# An antibody against a helical face of a Halosimplex NUDIX hydrolase

An arginine projects from a helix of the target, a NUDIX hydrolase from Halosimplex, and meets three aromatic side chains of the starting antibody Fv. All structures here are predictions, and the binding outcomes are calculated from them, not measured.

Target sequence: MTDEETRADRKERYHRVLRTVALNTGGAQHPGCRPYQIRLILCAHANLPVDGVERSVRAAVENDDLYRWTDGEGRERLTLATKPDLRGVAVYWAERGDQQRLESANRAIREVREDTGLPGKR

Starting antibody: VH: EVQLVESGGGLVQPGGSLRLSCAASGFTLIKSAIHWVRQAPGKGLEWVAYIFGYKSYTSYADSVKGRFTISADTSKNTAYLQMNSLRAEDTAVYYCARTVSVGELGPGGYAYYYFDYWGQGTLVTVSS VL: DIQMTQSPSSLSASVGDRVTITCRASQSISLYLAWYQQKPGKAPKLLIYSVSNLASGVPSRFSGSRSGTDFTLTISSLQPEDFATYYCQQSYSDPYTFGQGTKVEIK

Predicted complex (target, then binder):
């Protein structure tokens, strides 16, 4: 396989990871995607290699595209690093009265780098 | 309540340009993907393009590559389809549609690129 | 690109009939198939997602199944409101292609 093809595959997988997290979160009721959901959708159903998907998840956390956190039941969760989605995390902790984790979520919200997404940007 | 409203359709000469808008409410565009799907008179559905609002990832059908550009303004919660070098075969009703989210599916459902909400469509006619 | 071949292109049926529409993917798409219903002058409406899960508000007379790359939409007892055009759509990878459609007409 050429290096060009391999780079394209990694970019596509990374994008699919971000979309999967974004589409499988919804406010305080679904404040973050669990890693098993990502594996189910991308590995079991879409037949992508588990190791590759896990590398893309780690890269997304390192790049601050995903916020990784542990819920009140000790389960790992991933949330797209946008103000709306991170507010769902903050609401989750506010409803549970956990002030330390609420402040951690609020800090993550303040640190979101705004992406313009404006027409014609490129 | 989730709503999508298309606008900007009309009559245009071949080779002309037109910009369609898809105004979204009830969900945030940056979290979601917006698709354009068209339907020529008396014909079936044809997928045209999508944009994923986060970092503006895009994809296009081969039939429109190089002529159409999809974009989004997340501050206005609106997606756009810029259509250039229009041809008679681009005549269609243009729908914008959103992908499902986990909150819109039943228990145990998974969201993945299914179009749960559609606009009512806007007609584009390319004719001399 | 993944091609979705739908058959038949049209059919005539009576109220109460069992109706079956098929859709074939040109390659494996796992469970990433949806069915849409469209009535004249209206936008499509999501009917079934992930092969067999009914969308909200869809009557239980609708069902979906898969055998390999062949997918089936079944209406167990056709009702007057079911006369429409039906489309399958793969959601496995872009471009997210549709079948050509099946028009269900009253006999």
């Amino acid at each position: 396989m050429t290096d060009e093809e391999t780079r394209a595959d990694r970019k596509e997988r990374y994008h699919r990871v971000l979309r999967t997290v974004a589409l499988n979160t919804g406010g305080a009721q679904h404040p973050g995607c669990r890693p098993y959901q990502i594996r189910l959708i991308l590995c079991a159903h879409a037949n992508l290699p588990v190791d590759g998907v896990e590398r893309s998840v780690r890269a997304a956390v390192e790049n601050d595209d995903l916020y990784r956190w542990t819920d009140g039941e000790g389960r790992e969760r991933l949330t797209l690093a946008t103000k709306p989605d991170l507010r769902g995390v903050a609401v989750y902790w506010a409803e549970r009265g956990d002030q330390q984790r609420l402040e951690s979520a609020n800090r993550a919200i303040r640190e979101v780098r705004e992406d313009t997404g404006l027409p014609g940007k490129r | 309540e989730v709503q999508l409203v298309e606008s900007g359709g009309g009559l245009v000469q071949p080779g002309g340009s037109l910009r369609l808008s898809c105004a979204a409410s009830g969900f945030t565009l940056i979290k979601s993907a917006i698709h354009w799907v068209r339907q020529a008179p008396g014909k079936g559905l044809e997928w045209v393009a999508y944009i994923f609002g986060y970092k503006s990832y895009t994809s296009y059908a081969d039939s429109v590559k190089g002529r159409f550009t999809i974009s989004a303004d997340t501050s206005k919660n609106t997606a756009y389809l810029q259509m250039n070098s229009l041809r008679a075969e681009d005549t269609a009703v243009y729908y914008c549609a959103r992908t499902v989210s986990v909150g819109e599916l039943g228990p145990g459902g998974y969201a993945y690129y299914y179009f749960d909400y559609w606009g009512q469509g806007t007609l584009v006619t390319v004719s001399s | 690109d993944i091609q979705m071949t739908q058959s038949p292109s049209s059919l005539s049926a009576s109220v109460g009939d069992r109706v079956t529409i098929t859709c074939r993917a040109s390659q494996s798409i796992s469970l990433y198939l949806a069915w849409y219903q469209q009535k004249p002058g209206k936008a499509p409406k999501l009917l079934i997602y992930s092969v067999s899960n009914l969308a909200s508000g869809v009557p239980s007379r609708f069902s979906g199944s898969r055998s390999g790359t062949d997918f089936t939409l079944t209406i167990s007892s056709l009702q007057p409101e079911d006369f429409a055009t039906y489309y399958c759509q793969q959601s496995y990878s872009d471009p997210y292609t549709f079948g050509q459609g099946t028009k269900v007409e009253i006999k």

That arginine is the target's Arg19. Antibody residues are marked HC (heavy chain) or LC (light chain) and numbered sequentially along each chain. Unmarked residues belong to the target. Each design is built on, and compared with, the best so far, called the working design.

## The rim of the site

The first design changes HC Tyr57 to Phe, HC Gly109 to Leu and LC Leu31 to Asn, and likely loses on binding. HC Tyr57 originally rests against His15 and LC Leu31 against His45, while HC Gly109 has no lasting contact. The variant cannot be placed reliably on the target, and no single replacement can be blamed.

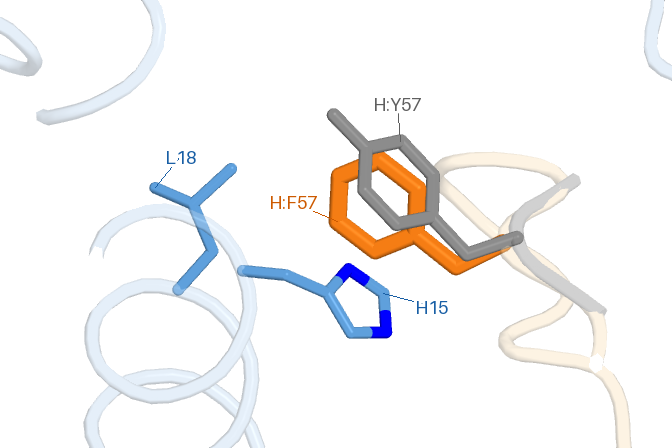
HC Tyr57 to Phe, overlaid on the earlier pose near His15 and Leu18, with the old side chain gray, the new one orange and target residues blue. The close-ups each come from a single predicted structure, whose polar contacts are dashed; only those that persist from model to model count as bonds in the text.

Pairing HC Ser56 to His with LC Leu31 to Tyr is predicted to be detrimental to binding. The serine only grazes Gly117, and the leucine lies against His45. Both replacements add bulk, which may be hard to accommodate, but the pose is too uncertain to tell.

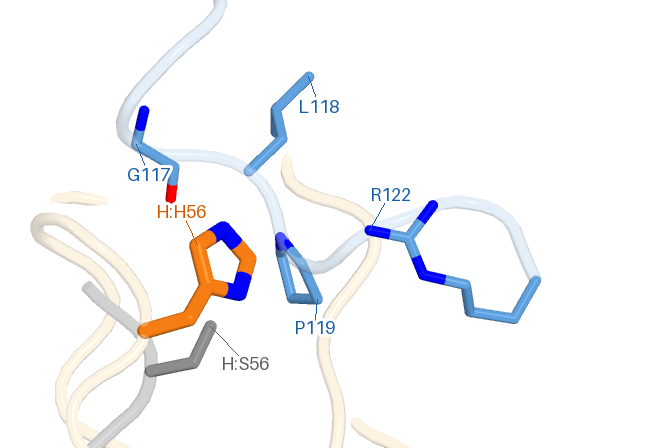
HC Ser56 to His, with target residues Gly117, Leu118 and Pro119.

Modelling HC Lys31 to Arg, HC Val102 to Ile and LC Ser30 to Asn suggests much better binding. HC Arg31 keeps the salt bridge to Asp85 and hydrogen-bonds to the backbone of Ala22 as well as Thr25, as its branched guanidinium group allows. LC Asn30 likewise reaches the backbone of Ala44 in addition to His45. HC Ile102 retains the main-chain bond to Leu23 and the packing against Asn24 and His30, though not Thr25. The added hydrogen bonds may explain the gain, but the credit is shared, and all three replacements enter the working design.

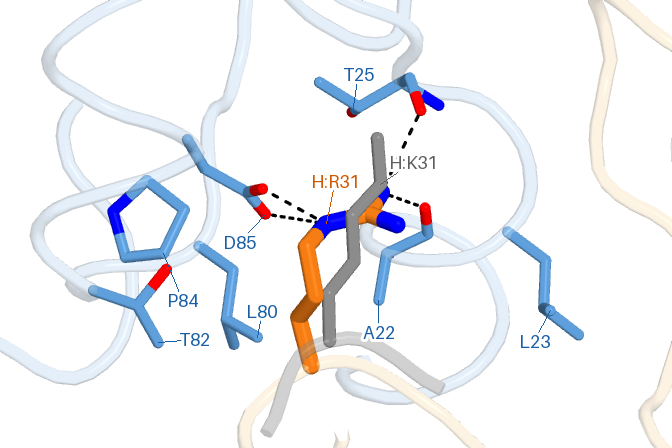
HC Lys31 to Arg, with target residues including Ala22, Thr25 and Asp85.

## CDR-H2 along the Arg19 helix

Carrying HC Tyr50 to Phe, the modelled complex appears far more stable than the working design. The ring still lies against Arg19 but gives up its hydrogen bond to it, and HC Ile102 regains Thr25. A partly buried hydroxyl must repay the cost of shedding water, and this one perhaps does not. The phenylalanine is carried forward.

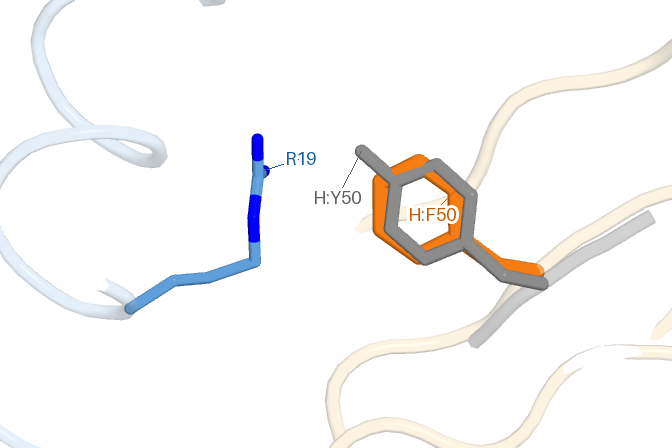
HC Tyr50 to Phe, beside the target's Arg19.

Against this working design, HC Tyr57 to Phe alone likely loses heavily on binding. Tyrosine touches Lys11, Glu12 and His15, whereas phenylalanine misses Glu12, and HC Ile102 slips off Thr25. The hydroxyl probably suits this charged stretch of helix, so the same chemical change can have opposite effects at neighbouring sites.

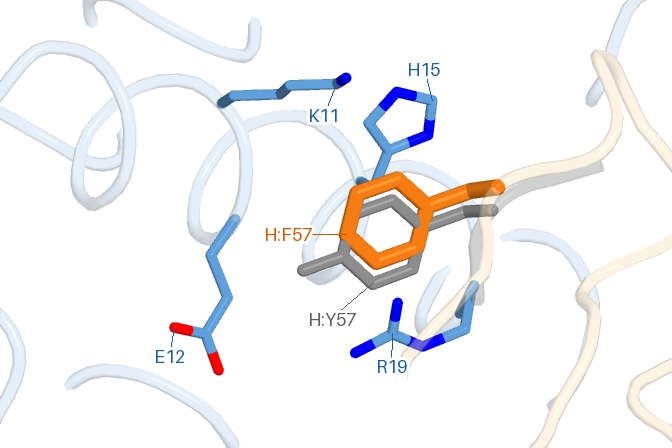
HC Tyr57 to Phe, with target residues Lys11, Glu12, His15 and Arg19.

## CDR-H3 and the surrounding loops

For predicted binding, HC Tyr112 to Phe is detrimental. Either ring packs against Ile41, so the contacts leave the loss unexplained.

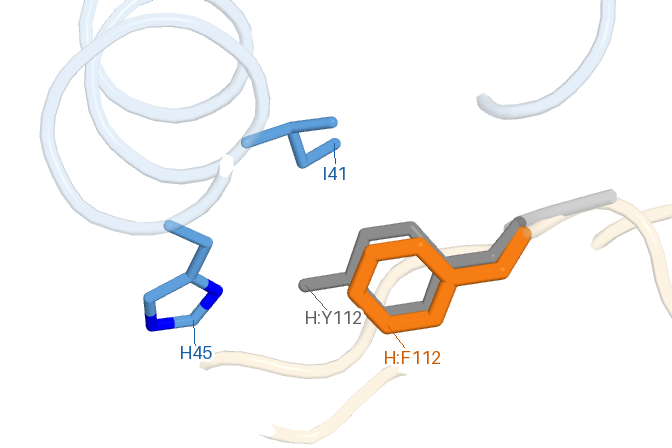
HC Tyr112 to Phe, near the target's Ile41 and His45.

Modelling HC Ala111 to Leu with HC Tyr113 to Arg suggests much poorer binding. Both original residues lie against Leu23, and the alanine's backbone hydrogen-bonds to Asn24. The variant has no dependable pose. Leucine may crowd a tight space, or arginine may be repelled by Arg19.

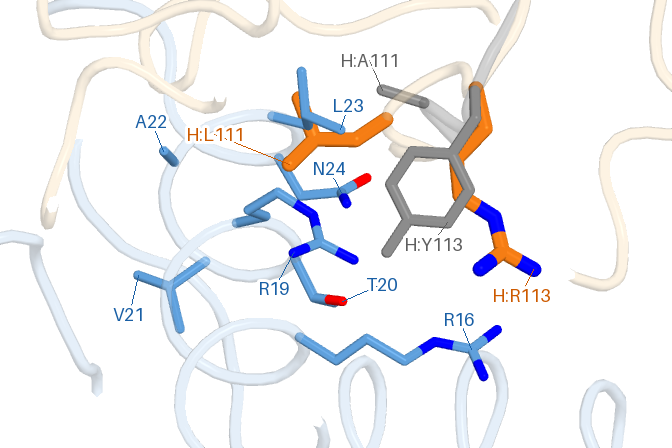
HC Tyr113 to Arg and HC Ala111 to Leu, overlaid on the earlier pose near Arg19, Leu23 and Asn24.

With HC Tyr113 to Phe, LC Tyr32 to Val and LC Tyr96 to Phe, the predicted complex appears far less stable. HC Phe113 keeps Leu23 and adds Arg19, HC Thr74 picks up Leu118, and LC position 96 loses only a faint touch on Arg19. The clearest loss is at LC position 32. Tyrosine hydrogen-bonds to the Ile41 backbone and covers His45 and Ala46, while the shorter valine merely brushes His45. That is a plausible cause, though it is not tested alone.

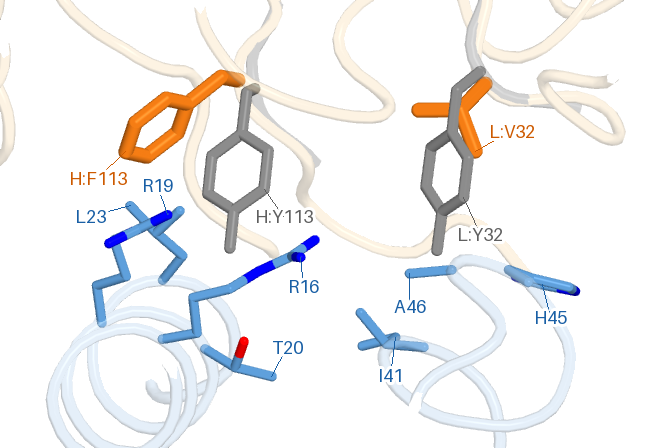
HC Tyr113 to Phe and LC Tyr32 to Val, with target residues including Arg19, Leu23, Ile41 and His45.

A design combining HC Lys55 to Val, HC Tyr57 to Arg and LC Tyr32 to Ser likely binds far less well. Valine cannot reproduce the lysine's salt bridge to Asp65, arginine replaces the ring beside His15, and serine is probably too short to reach Ile41. With three contact points altered, the pose becomes unreliable.

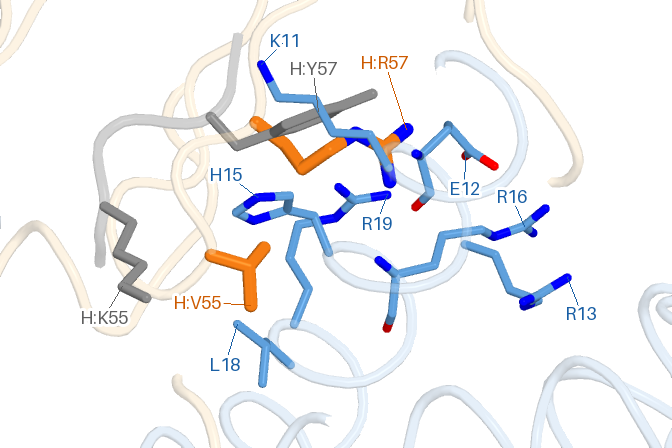
HC Tyr57 to Arg and HC Lys55 to Val, overlaid on the earlier pose near Lys11, Glu12 and His15.

HC Tyr113 to Ile is predicted to be strongly detrimental to binding. The tyrosine packs against Leu23, and without it no convincing pose emerges. Because isoleucine is also hydrophobic, the ring's shape and reach seem to matter. Phenylalanine does hold the contact, although only within a losing combination.

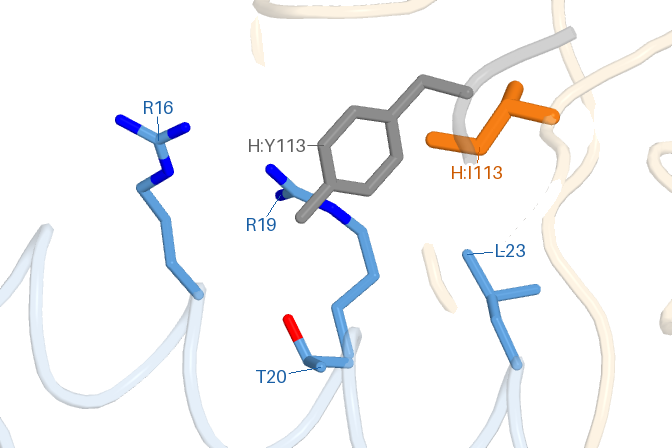
HC Tyr113 to Ile, with target residues Arg19, Thr20 and Leu23.

## Rings on the target's nonpolar patches

Modelling HC Phe52 to Leu with HC Tyr112 to Arg suggests much poorer binding. The phenylalanine spans Leu18, Arg19 and Ala22, and the tyrosine meets Ile41. The variant's placement is uncertain. Leucine offers less surface and arginine brings charge to a hydrophobic partner, so either could be responsible.

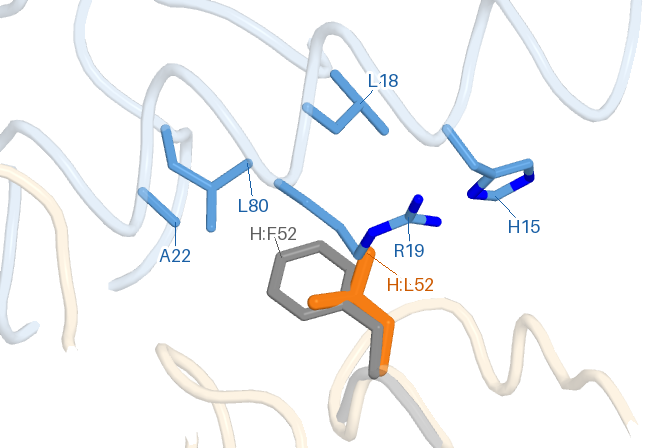
HC Phe52 to Leu, overlaid on the earlier pose near Leu18, Arg19 and Ala22.

Carrying HC Tyr54 to His, the modelled complex appears far less stable. Tyrosine packs against Leu18, Asp65, Leu80 and Thr82 and hydrogen-bonds to Asp65, whereas the histidine variant finds no trustworthy pose. The smaller, more polar ring probably cannot both fill the space and reach the aspartate.

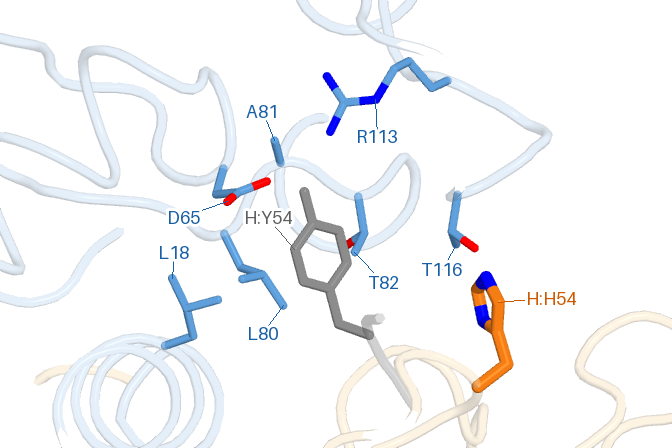
HC Tyr54 to His, overlaid on the earlier pose near Leu18, Asp65, Leu80 and Thr82.

HC Tyr110 to Asp likely loses by a wide margin on binding. The tyrosine covers Leu40 and Ile41, but the short, charged aspartate makes no lasting contact. HC Ala111 also loses Leu23 and Asn24, and HC Ile102 loses His30, which suggests that the ring steadies much of CDR-H3. A new hydrogen bond from HC Ser56 to the Gly117 backbone does not compensate.

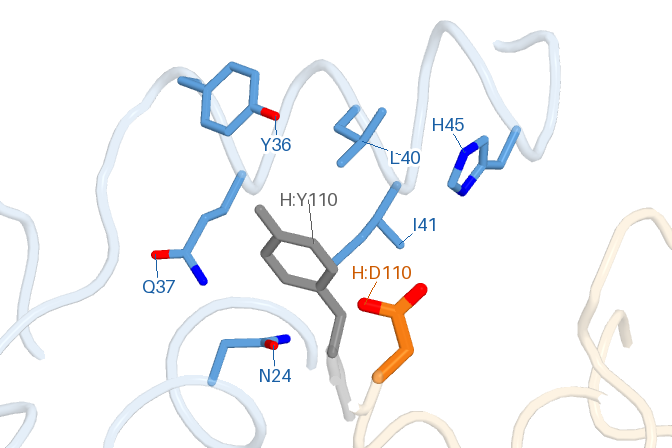
HC Tyr110 to Asp, with target residues including Asn24, Leu40 and Ile41.

## Around Leu23 and Asp65

Together, HC Ala33 to Ile and HC Lys55 to Arg are predicted to be beneficial to binding. Isoleucine reaches Arg19 and Leu23, where alanine has no lasting contact. Arginine preserves the Asp65 salt bridge, adds packing against His15 and avoids the lysine's close approach to the target's Arg113. HC Tyr112 gains Leu42, while LC Tyr92 loses a backbone hydrogen bond to Arg16. Fuller packing may explain the improvement, though neither replacement is tested separately. Both are kept.

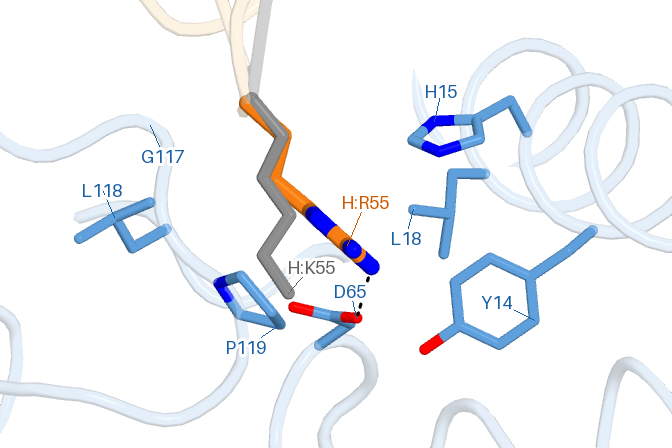
HC Lys55 to Arg, with target residues including His15, Leu18 and Asp65.

## What the target favours

This last design is the best overall and is predicted to bind far better than the starting antibody. It carries HC Arg31, Ile33, Phe50, Arg55 and Ile102, with LC Asn30.

Its sequence: VH: EVQLVESGGGLVQPGGSLRLSCAASGFTLIRSIIHWVRQAPGKGLEWVAFIFGYRSYTSYADSVKGRFTISADTSKNTAYLQMNSLRAEDTAVYYCARTVSIGELGPGGYAYYYFDYWGQGTLVTVSS VL: DIQMTQSPSSLSASVGDRVTITCRASQSINLYLAWYQQKPGKAPKLLIYSVSNLASGVPSRFSGSRSGTDFTLTISSLQPEDFATYYCQQSYSDPYTFGQGTKVEIK

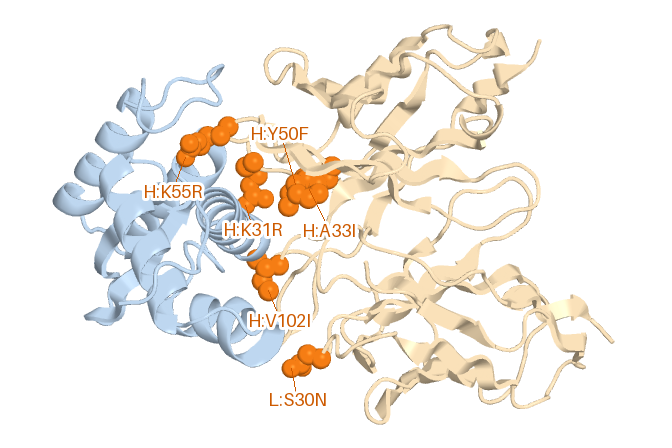
The whole final complex, with the target pale blue, the antibody pale orange and the side chains that differ from the start as orange spheres.

The predictions favour hydrophobic packing around Arg19 and Leu23, with phenylalanine at HC 50 and tyrosine at HC 113. They also favour tyrosine at HC 54 between Leu18 and Asp65, at HC 57 beside Glu12 and His15, and at HC 110 and 112 against Ile41. Each of these is supported by a single replacement.

Evidence from combined replacements points to arginines at HC 31 and 55 facing Asp85 and Asp65, isoleucines at HC 33 and 102, and phenylalanine at HC 52. Around His45 it points to LC Asn30, Leu31 and Tyr32.

The predictions argue against shrinking the contact rings, placing charge against the hydrophobic patch at Leu40 and Ile41, and removing the hydroxyls at HC 57 and 112. Only at HC 50 is giving up a tyrosine hydroxyl predicted to strengthen binding.